# Shaping a minibinder against an Ssb-like OB fold

A glutamate on a β-strand places a negative charge beside a stretch of alanine, leucine and phenylalanine side chains. This is the binding site on the target, the single-stranded DNA binding protein Ssb-like OB fold domain-containing protein from Kickxellaceae.

Target sequence: MAVPLRPGQQLTSISKLRPSMRGFDCEVIVLETALPTTTREGQTIHTFLVADRSGSILMNIWGNDGSYIRNGDIIRIEGAEAKLFKGFLQLTTAKFGKFKRVGEATVLFKEQPNVSEMIWVTEEESRSMMHSDDGTGSMAHGFSH

Starting binder: PSGLSPAQLARFRRLFRLYRMIFRIKYDDPFFDATEEFERMLERLPGDISVREFQIRLRRFLERQIARRR

Predicted structure:
């Protein structure tokens, strides 16, 4: 049985994520799990490739709670953050954000585009770099490699 | 020819892309790519390699590739 959304809760699609978004909710399927790493301070980082119907993104979960996530799990993040780290857009929990497993491997997803692989620029950088004559302007604050 | 199944190949290529991203971030090298070298590595893998052993070898392989860029 699917876990119901809270009244009024809305889920943000991966393809709509932009740098510095925070406090949103999303629901993703785990496609792959990297071996965990440890920071110099002794904190464990669990890194996953996750997806929804709109695309995929790199997700980081800090601490022991990430050790329970398995490929095929459907994870709902409440209070998520999309942040640029060294130019790569990544999904994580915001301060006081939470995640939970709400199901497994029964949903449609798209692995492409992977928004973490796109090249992201700030609005200021985009304005100085981009000149559009056709009025369409680039939607792309992120570019594919 | 590789001893890997099509399912193993698909998964190992997905893992390569995941770890390539991790390495791009770790070393602040957003254009790092080792795809051709990785495909040659795949050709030499035993068909019974575990996913865990593959990931260990992949991490080691990527460390070597990053080192060549220095």
């Amino acid at each position: 049985m699917a876990v119901p959304l809270r009244p009024g809760q809305q889920l943000t699609s991966i393809s709509k994520l932009r740098p510095s978004m925070r406090g949103f909710d999303c629901e993703v399927i785990v496609l792959e799990t990297a071996l965990p790493t440890t920071t110099r301070e002794g904190q464990t980082i669990h890194t996953f490739l996750v997806a929804d119907r709109s695309g995929s993104i790199l997700m980081n979960i800090w601490g022991n709670d990430g050790s329970y996530i398995r490929n095929g799990d459907i994870i709902r993040i409440e209070g998520a953050e999309a942040k640029l780290f060294k130019g790569f857009l990544q999904l994580t929990t915001a301060k006081f954000g939470k995640f939970k497993r709400v199901g497994e491997a029964t949903v449609l997803f798209k692995e492409q585009p992977n928004v973490s692989e796109m090249i992201w620029v700030t609005e200021e950088e985009s304005r100085s770099m981009m000149h559009s004559d056709d009025g369409t302007g680039s939607m792309a604050h992120g570019f594919s490699h | 020819p590789s001893g890997l199944s099509p399912a193993q190949l698909a998964r190992f290529r997905r893992l390569f892309r995941l770890y390539r991203m991790i390495f791009r971030i770790k070393y602040d090298d957003p254009f790092f790519d080792a795809t051709e070298e990785f495909e040659r590595m795949l050709e030499r893998l035993p068909g019974d390699i575990s996913v865990r052993e593959f990931q260990i070898r992949l991490r080691r392989f990527l460390e070597r590739q990053i080192a060549r860029r220095r």

The 70-residue binder lays its first helix across the site, with further contacts from the following loop and helix 3. Every structure and binding effect described here comes from computation, not measurement. Each variant is made from, and compared with, the best design so far, called the baseline. All replacements are in the binder.

## 1. Leu15Tyr

Leu15, in helix 1, rests against target Glu32. In which direction, if any, does Leu15Tyr move binding?

Predicted binding deteriorates, and the starting design remains the baseline. The variant has no reliable pose, so one can only suspect that the ring is too bulky here.

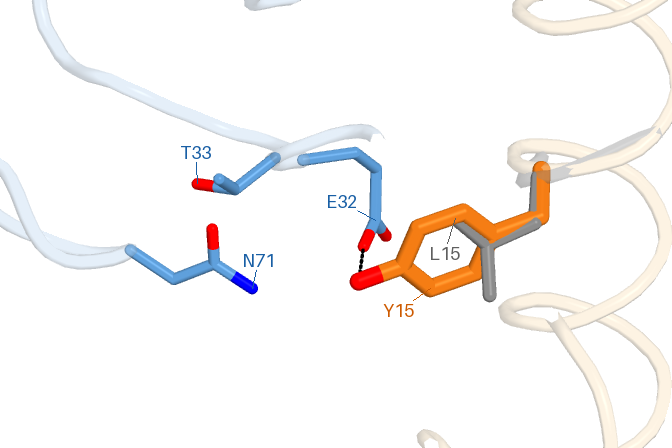
Leu15Tyr, with the old side chain in gray, the new one in orange, and target Glu32, Thr33 and Asn71 in blue. Dashes in these pictures mark polar contacts in a single prediction; the text follows the consensus of the predictions, so the two can differ.

## 2. Tyr19Val

Tyr19, in helix 1, touches target Ala34 and hydrogen-bonds to the backbone of target Leu35. Is Tyr19Val tolerated without loss of affinity?

Yes, predicted affinity is about the same, and the baseline stays. Valine makes no steady contact, and binder Arg14 loses its salt bridge to target Glu111. The tyrosine's hydrogen bond appears dispensable.

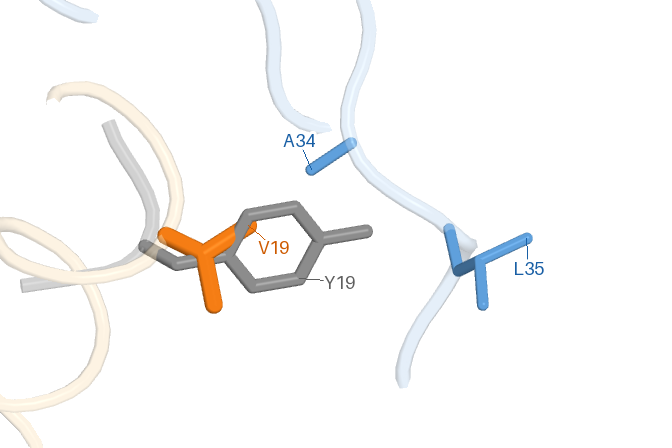
Tyr19Val beside target Ala34 and Leu35.

## 3. Arg17Lys and Ile25His

In helix 1, Arg17 forms a salt bridge with target Glu111. Ile25 lies against target Phe85 and Phe88, its backbone hydrogen-bonded to target Lys86. After Arg17Lys and Ile25His, does binding go down?

Yes, modelled binding goes down, and neither is kept. No dependable pose emerges. Polar histidine may suit the phenylalanines poorly, though the shorter lysine could also be responsible.

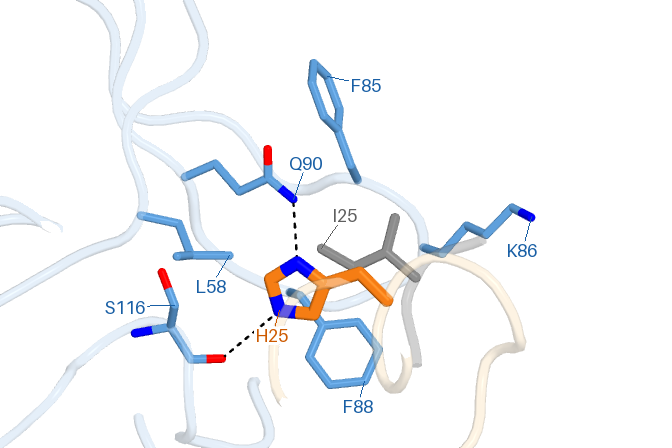
Ile25His among target residues including Phe85, Lys86 and Phe88.

## 4. Ile56Glu

Ile56, in helix 3, only grazes target Leu35. Which way, if at all, does binding shift with Ile56Glu?

Predicted binding improves, and this variant becomes the baseline. Glutamate also just grazes Leu35, so the contacts do not explain the gain.

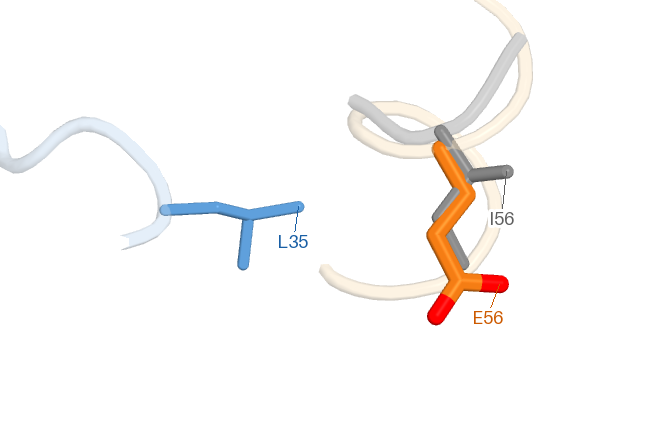
Ile56Glu near target Leu35.

## 5. Tyr19Ser

Binder Tyr19 still meets target Ala34 and hydrogen-bonds to the target's Leu35 backbone. Can Tyr19Ser be made without losing affinity?

No, predicted affinity falls sharply, and tyrosine stays. The variant cannot be placed with confidence. Since valine is tolerated on the earlier baseline, the position may need some nonpolar bulk, which serine lacks.

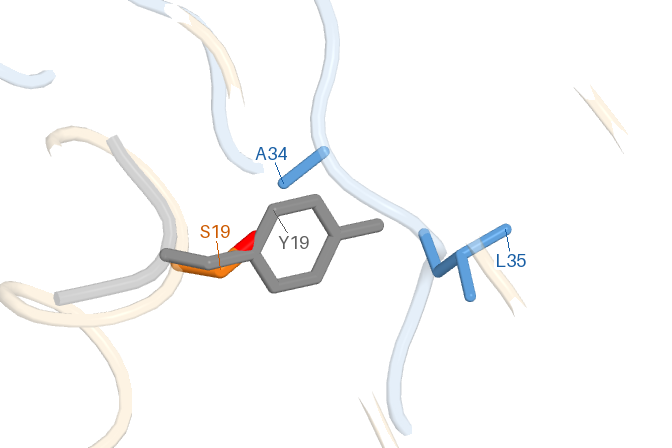
Tyr19Ser with target Ala34 and Leu35.

## 6. Arg11Asn

Arg11, in helix 1, lies against target Glu32 and forms a salt bridge with it. Does binding fall after Arg11Asn?

Yes, computed binding falls steeply, so arginine is retained. No trustworthy pose remains. Short, neutral asparagine probably cannot replace arginine's reach and charge opposite the glutamate.

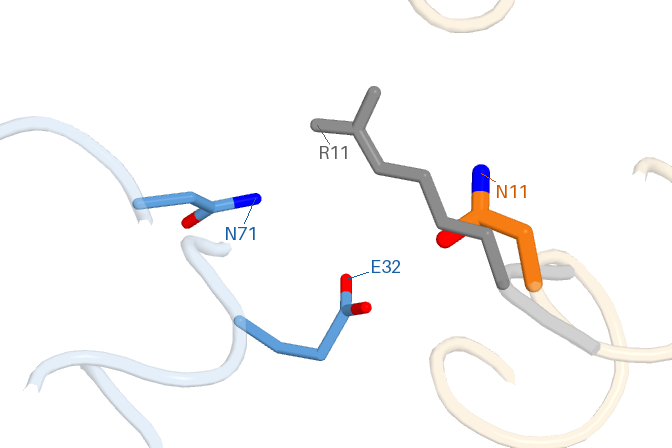
Arg11Asn with target Glu32 and Asn71.

## 7. Tyr19Leu and Ile25His

Binder Tyr19 engages target Ala34 and Leu35, while binder Ile25 engages target Phe85, Lys86 and Phe88. How, if at all, does binding change with Tyr19Leu and Ile25His?

Predicted binding deteriorates greatly, and the pair is dropped. The pose is uncertain. Both variants containing His25 fare poorly, which casts suspicion on histidine beside the aromatic patch, but neither isolates it.

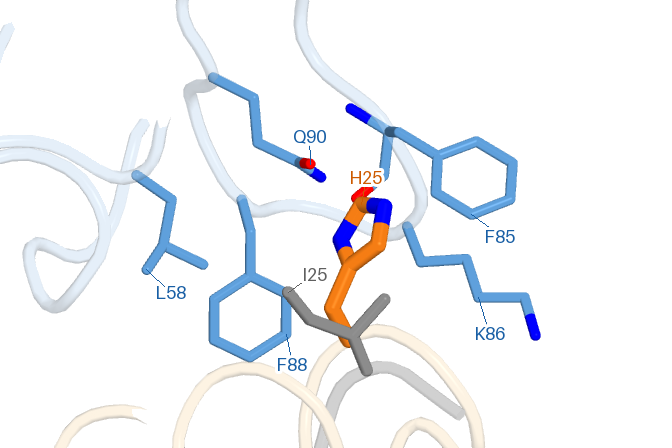
Ile25His, laid onto the earlier design's pose, with target Leu58, Phe85, Lys86, Phe88 and Gln90.

## 8. Met21Trp and Arg24Lys

In helix 1, Met21 nestles against target Leu58, Phe88, Ser116 and Glu117, and Arg24 leans on target Phe88. Are Met21Trp and Arg24Lys tolerated?

No, much of the predicted affinity is lost, and the baseline stands. Both new side chains touch the same partners as before, leaving the loss unexplained. Rigid tryptophan may fit awkwardly, although lysine could contribute.

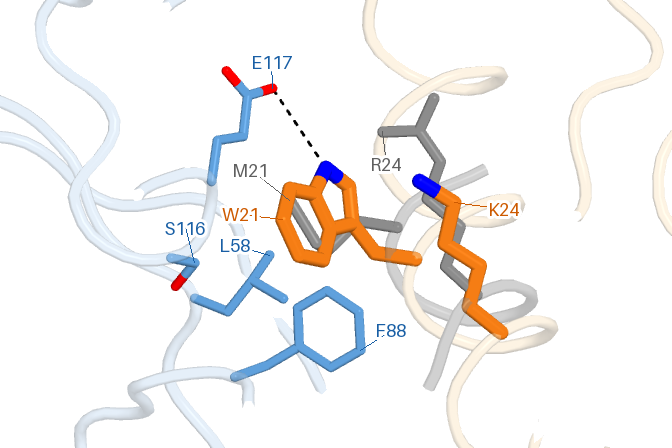
Met21Trp and Arg24Lys with target Leu58, Phe88, Ser116 and Glu117.

## 9. Leu18Met and Met21Gln

Leu18, in helix 1, touches target Glu32 and Ala34, while Met21 meets target Leu58, Phe88, Ser116 and Glu117. Do Leu18Met and Met21Gln lower binding?

No, predicted binding rises instead, and both enter the baseline. Met18 keeps leucine's partners and adds target Thr33, Thr47, Phe48, Leu49 and Leu58. Gln21 hydrogen-bonds to the target's Ser116 backbone and touches Glu117, while binder Ile25 loses its backbone bond to target Lys86. Flexible methionine plausibly follows the strand surface as glutamine satisfies a polar edge, but their contributions cannot be separated.

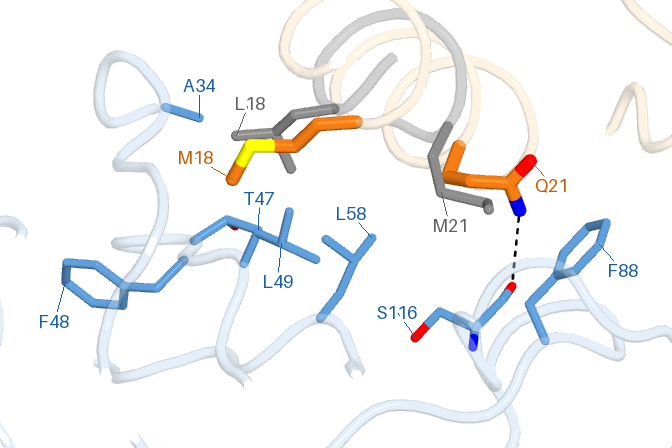
Leu18Met and Met21Gln with target residues including Thr47, Leu49, Leu58 and Ser116.

## 10. Gln55Ser

Gln55, in helix 3, now hydrogen-bonds to the backbone of target Thr33 and touches target Leu35. Does Gln55Ser move binding in either direction?

Essentially no change is predicted, and glutamine stays. Serine keeps the Leu35 contact without the hydrogen bond, suggesting that this bond adds little.

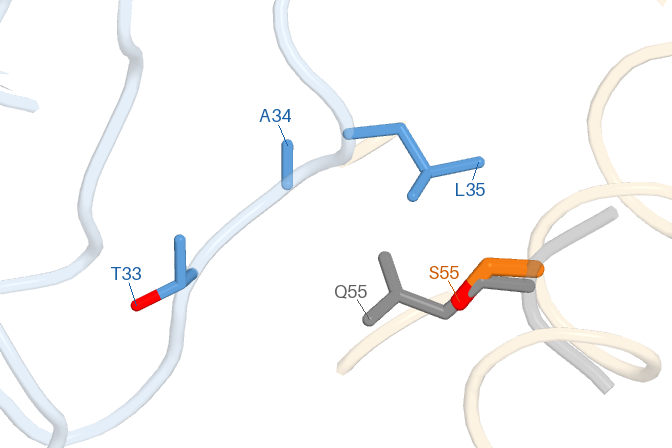
Gln55Ser beside target Thr33, Ala34 and Leu35.

## 11. Tyr19His and Pro30Ile

Binder Tyr19 contacts target Ala34 and Leu35, and Pro30, in the loop, rests on target Phe88. Is affinity preserved with Tyr19His and Pro30Ile?

No, modelled affinity drops heavily, and both are discarded. Histidine reproduces tyrosine's contacts, but Ile30 has no steady partner and binder Phe31 leaves target Ile119. Removing proline may loosen the loop, or histidine may be too polar for position 19.

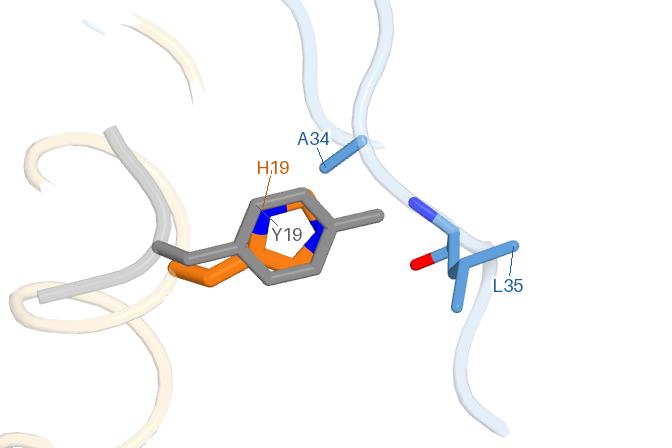
Tyr19His beside target Ala34 and Leu35.

## 12. Arg17Tyr and Pro30Leu

Binder Arg17 pairs with target Glu111, and binder Pro30 touches target Phe88. After Arg17Tyr and Pro30Leu, does binding decline?

Yes, predicted binding declines, leaving the baseline unchanged. Leucine keeps the Phe88 contact, while tyrosine forfeits the salt bridge and merely brushes target Glu117. Either the lost charge or a more flexible loop could account for this.

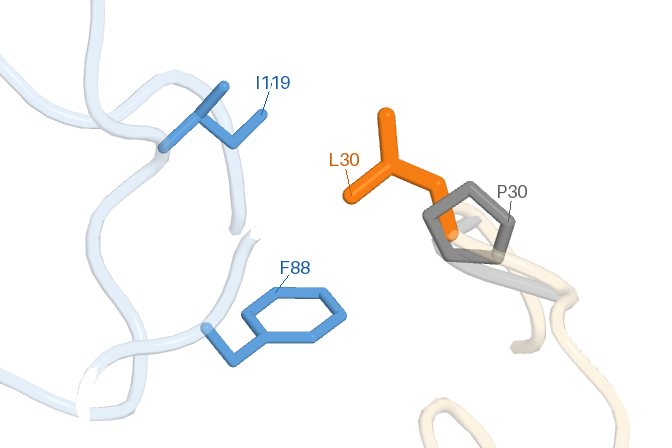
Pro30Leu with target Phe88 and Ile119.

## 13. Ser2Arg and Gln55Arg

Ser2, near the binder's N-terminus, has no steady target partner, and binder Gln55 contacts target Thr33 and Leu35. Which way, if any, do Ser2Arg and Gln55Arg take binding?

Computed binding deteriorates markedly, and neither is kept. Arg2 makes no lasting contact, and Arg55 touches Leu35 without bonding to Thr33. Serine at 55 loses that bond harmlessly, so added bulk or positive charge is a likelier cause.

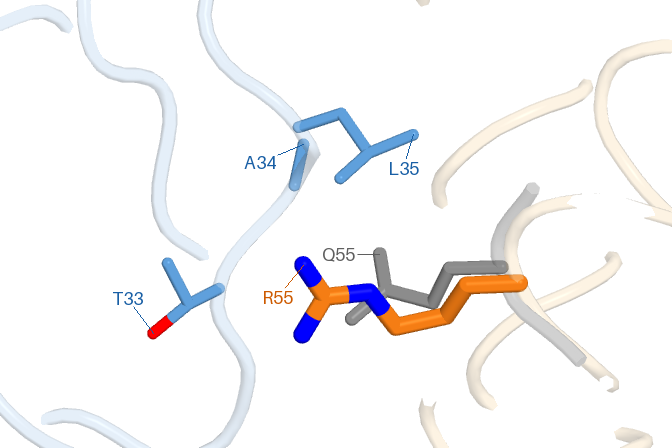
Gln55Arg with target Thr33, Ala34 and Leu35.

## 14. Arg59Glu

Arg59, in helix 3, lies against target Leu35. Is Arg59Glu tolerated without loss of affinity?

Yes, and predicted affinity even improves, making this the baseline. Glutamate keeps the Leu35 contact. Binder Gln21 settles against target Leu58, Phe88 and Ser116, but it does so in the preceding variant too, so that hardly explains the gain. As with Ile56Glu, an acid may help balance the arginine-rich helix.

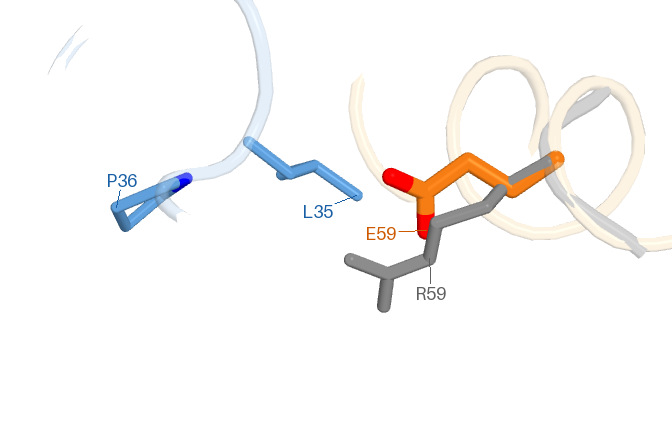
Arg59Glu near target Leu35 and Pro36.

## 15. Arg14Tyr

Arg14, in helix 1, touches target Leu49 and forms salt bridges with target Glu32 and Glu111. Does binding go down after Arg14Tyr?

Yes, predicted binding goes far down, and arginine stays. Tyrosine contacts only Glu111, to which it hydrogen-bonds, and binder Arg17 loses its salt bridge there. The stiff ring may be unable to lie along Leu49 as a flexible chain does.

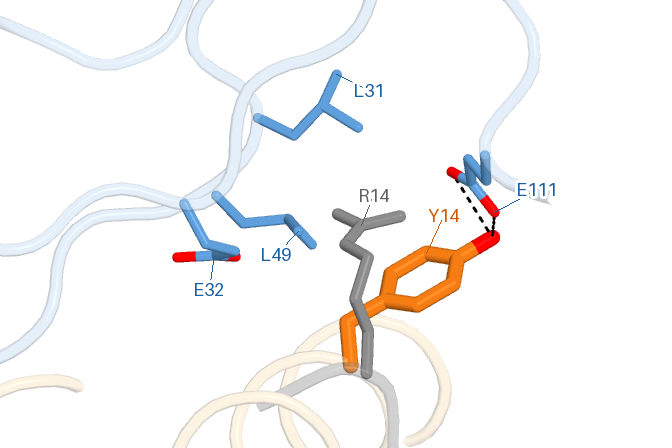
Arg14Tyr with target Leu31, Glu32, Leu49 and Glu111.

## 16. Arg24Ser and Met41Phe

Binder Arg24 now only skims target Phe88, and Met41, in helix 2, has no steady target contact. In which direction, if any, do Arg24Ser and Met41Phe shift binding?

Modelled binding improves, and both join the baseline. Ser24 sits against Phe88, while Phe41 makes no steady contact. Salt bridges form from binder Arg17 to target Glu117 and from binder Asp28 to target Lys86, and binder Gln21 hydrogen-bonds to target Gln90. Binder Pro30 leaves Phe88. Small serine may allow closer seating, or phenylalanine may firm up the binder's fold.

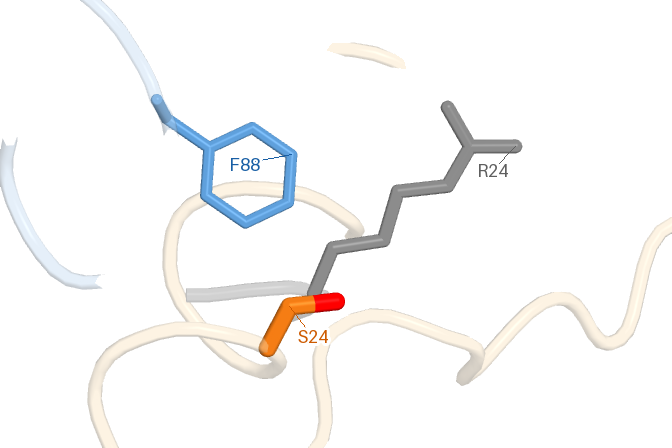
Arg24Ser beside target Phe88.

## 17. Asp28Gln

Asp28, in the binder's loop, touches target Lys86 and forms a salt bridge with it. Does affinity hold with Asp28Gln?

No, a large loss is predicted, so aspartate remains. Glutamine still touches Lys86 but cannot pair with its charge, and binder Gln21 loses its bond to target Gln90. The negative charge probably helps anchor this end of the interface.

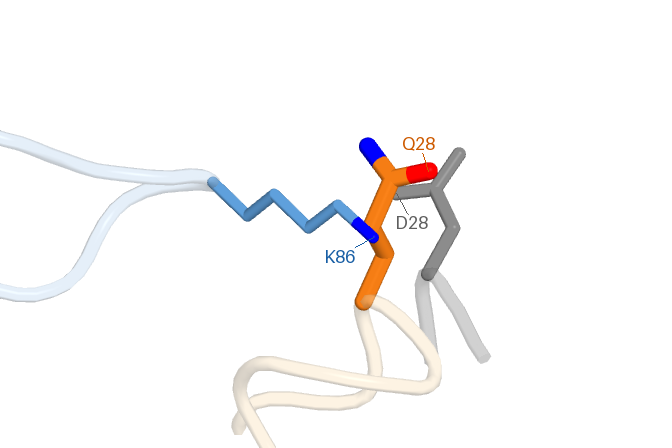
Asp28Gln beside target Lys86.

## 18. Arg14Gln

Binder Arg14 still bridges target Glu32 and Glu111 and rests on target Leu49. Does Arg14Gln reduce binding?

No, predicted binding stays about level, and the baseline is retained. Glutamine keeps only the Leu49 contact, and binder Arg17 again loses its bridge to target Glu111. These salt bridges therefore seem dispensable, and tyrosine's penalty more likely reflects its shape.

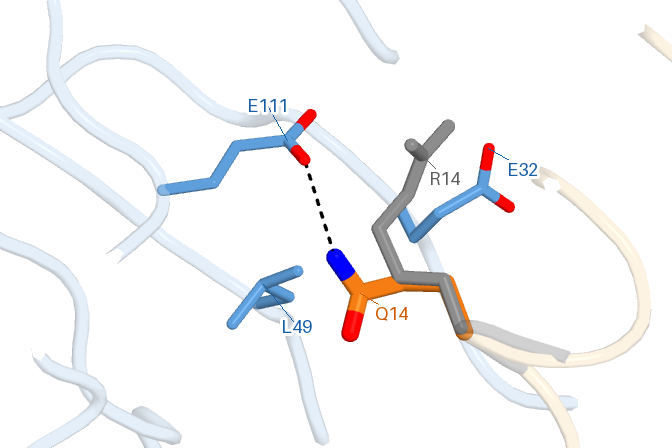
Arg14Gln with target Glu32, Leu49 and Glu111.

## What this target wants from a binder

The best design overall is variant 16, which carries Leu18Met, Met21Gln, Arg24Ser, Met41Phe, Ile56Glu and Arg59Glu. It is predicted to bind far better than the start, with a confidently modelled interface.

Final sequence: PSGLSPAQLARFRRLFRMYRQIFSIKYDDPFFDATEEFERFLERLPGDISVREFQERLERFLERQIARRR

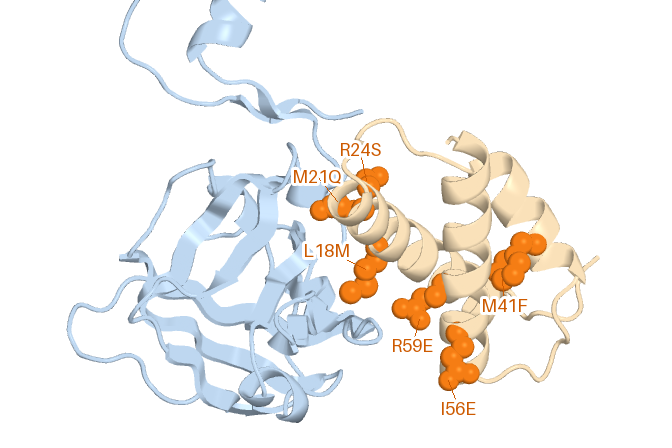
The whole final complex, with the target in pale blue, the binder in pale orange and side chains that differ from the start as orange spheres.

The predictions favor an interface carried by helix 1, with a nonpolar middle. Binder Met18 spreads over the target's strands, Ile22 meets target Thr47, and Ile25 lies against target Phe85 and Phe88. Position 19 accepts tyrosine or valine. Glutamine at 21 offers hydrogen bonds and serine at 24 a small side chain, although these, like Met18 and Phe41, are supported only as members of pairs.

Toward the ends of the interface, the predictions favor complementary charges: binder Arg11 opposite target Glu32, and binder Asp28 opposite target Lys86. Position 14 seems to need a flexible chain that reaches target Leu49 more than it needs a charge. Helix 3 does better with glutamates at 56 and 59, and accepts glutamine or serine at 55.

The predictions argue against tyrosine at 14 or 15, serine at 19, and neutral amides at 11 or 28. Paired replacements give less certain warnings against histidine at 25, tryptophan at 21, arginine at 2 or 55, and replacing binder Arg17 or Pro30.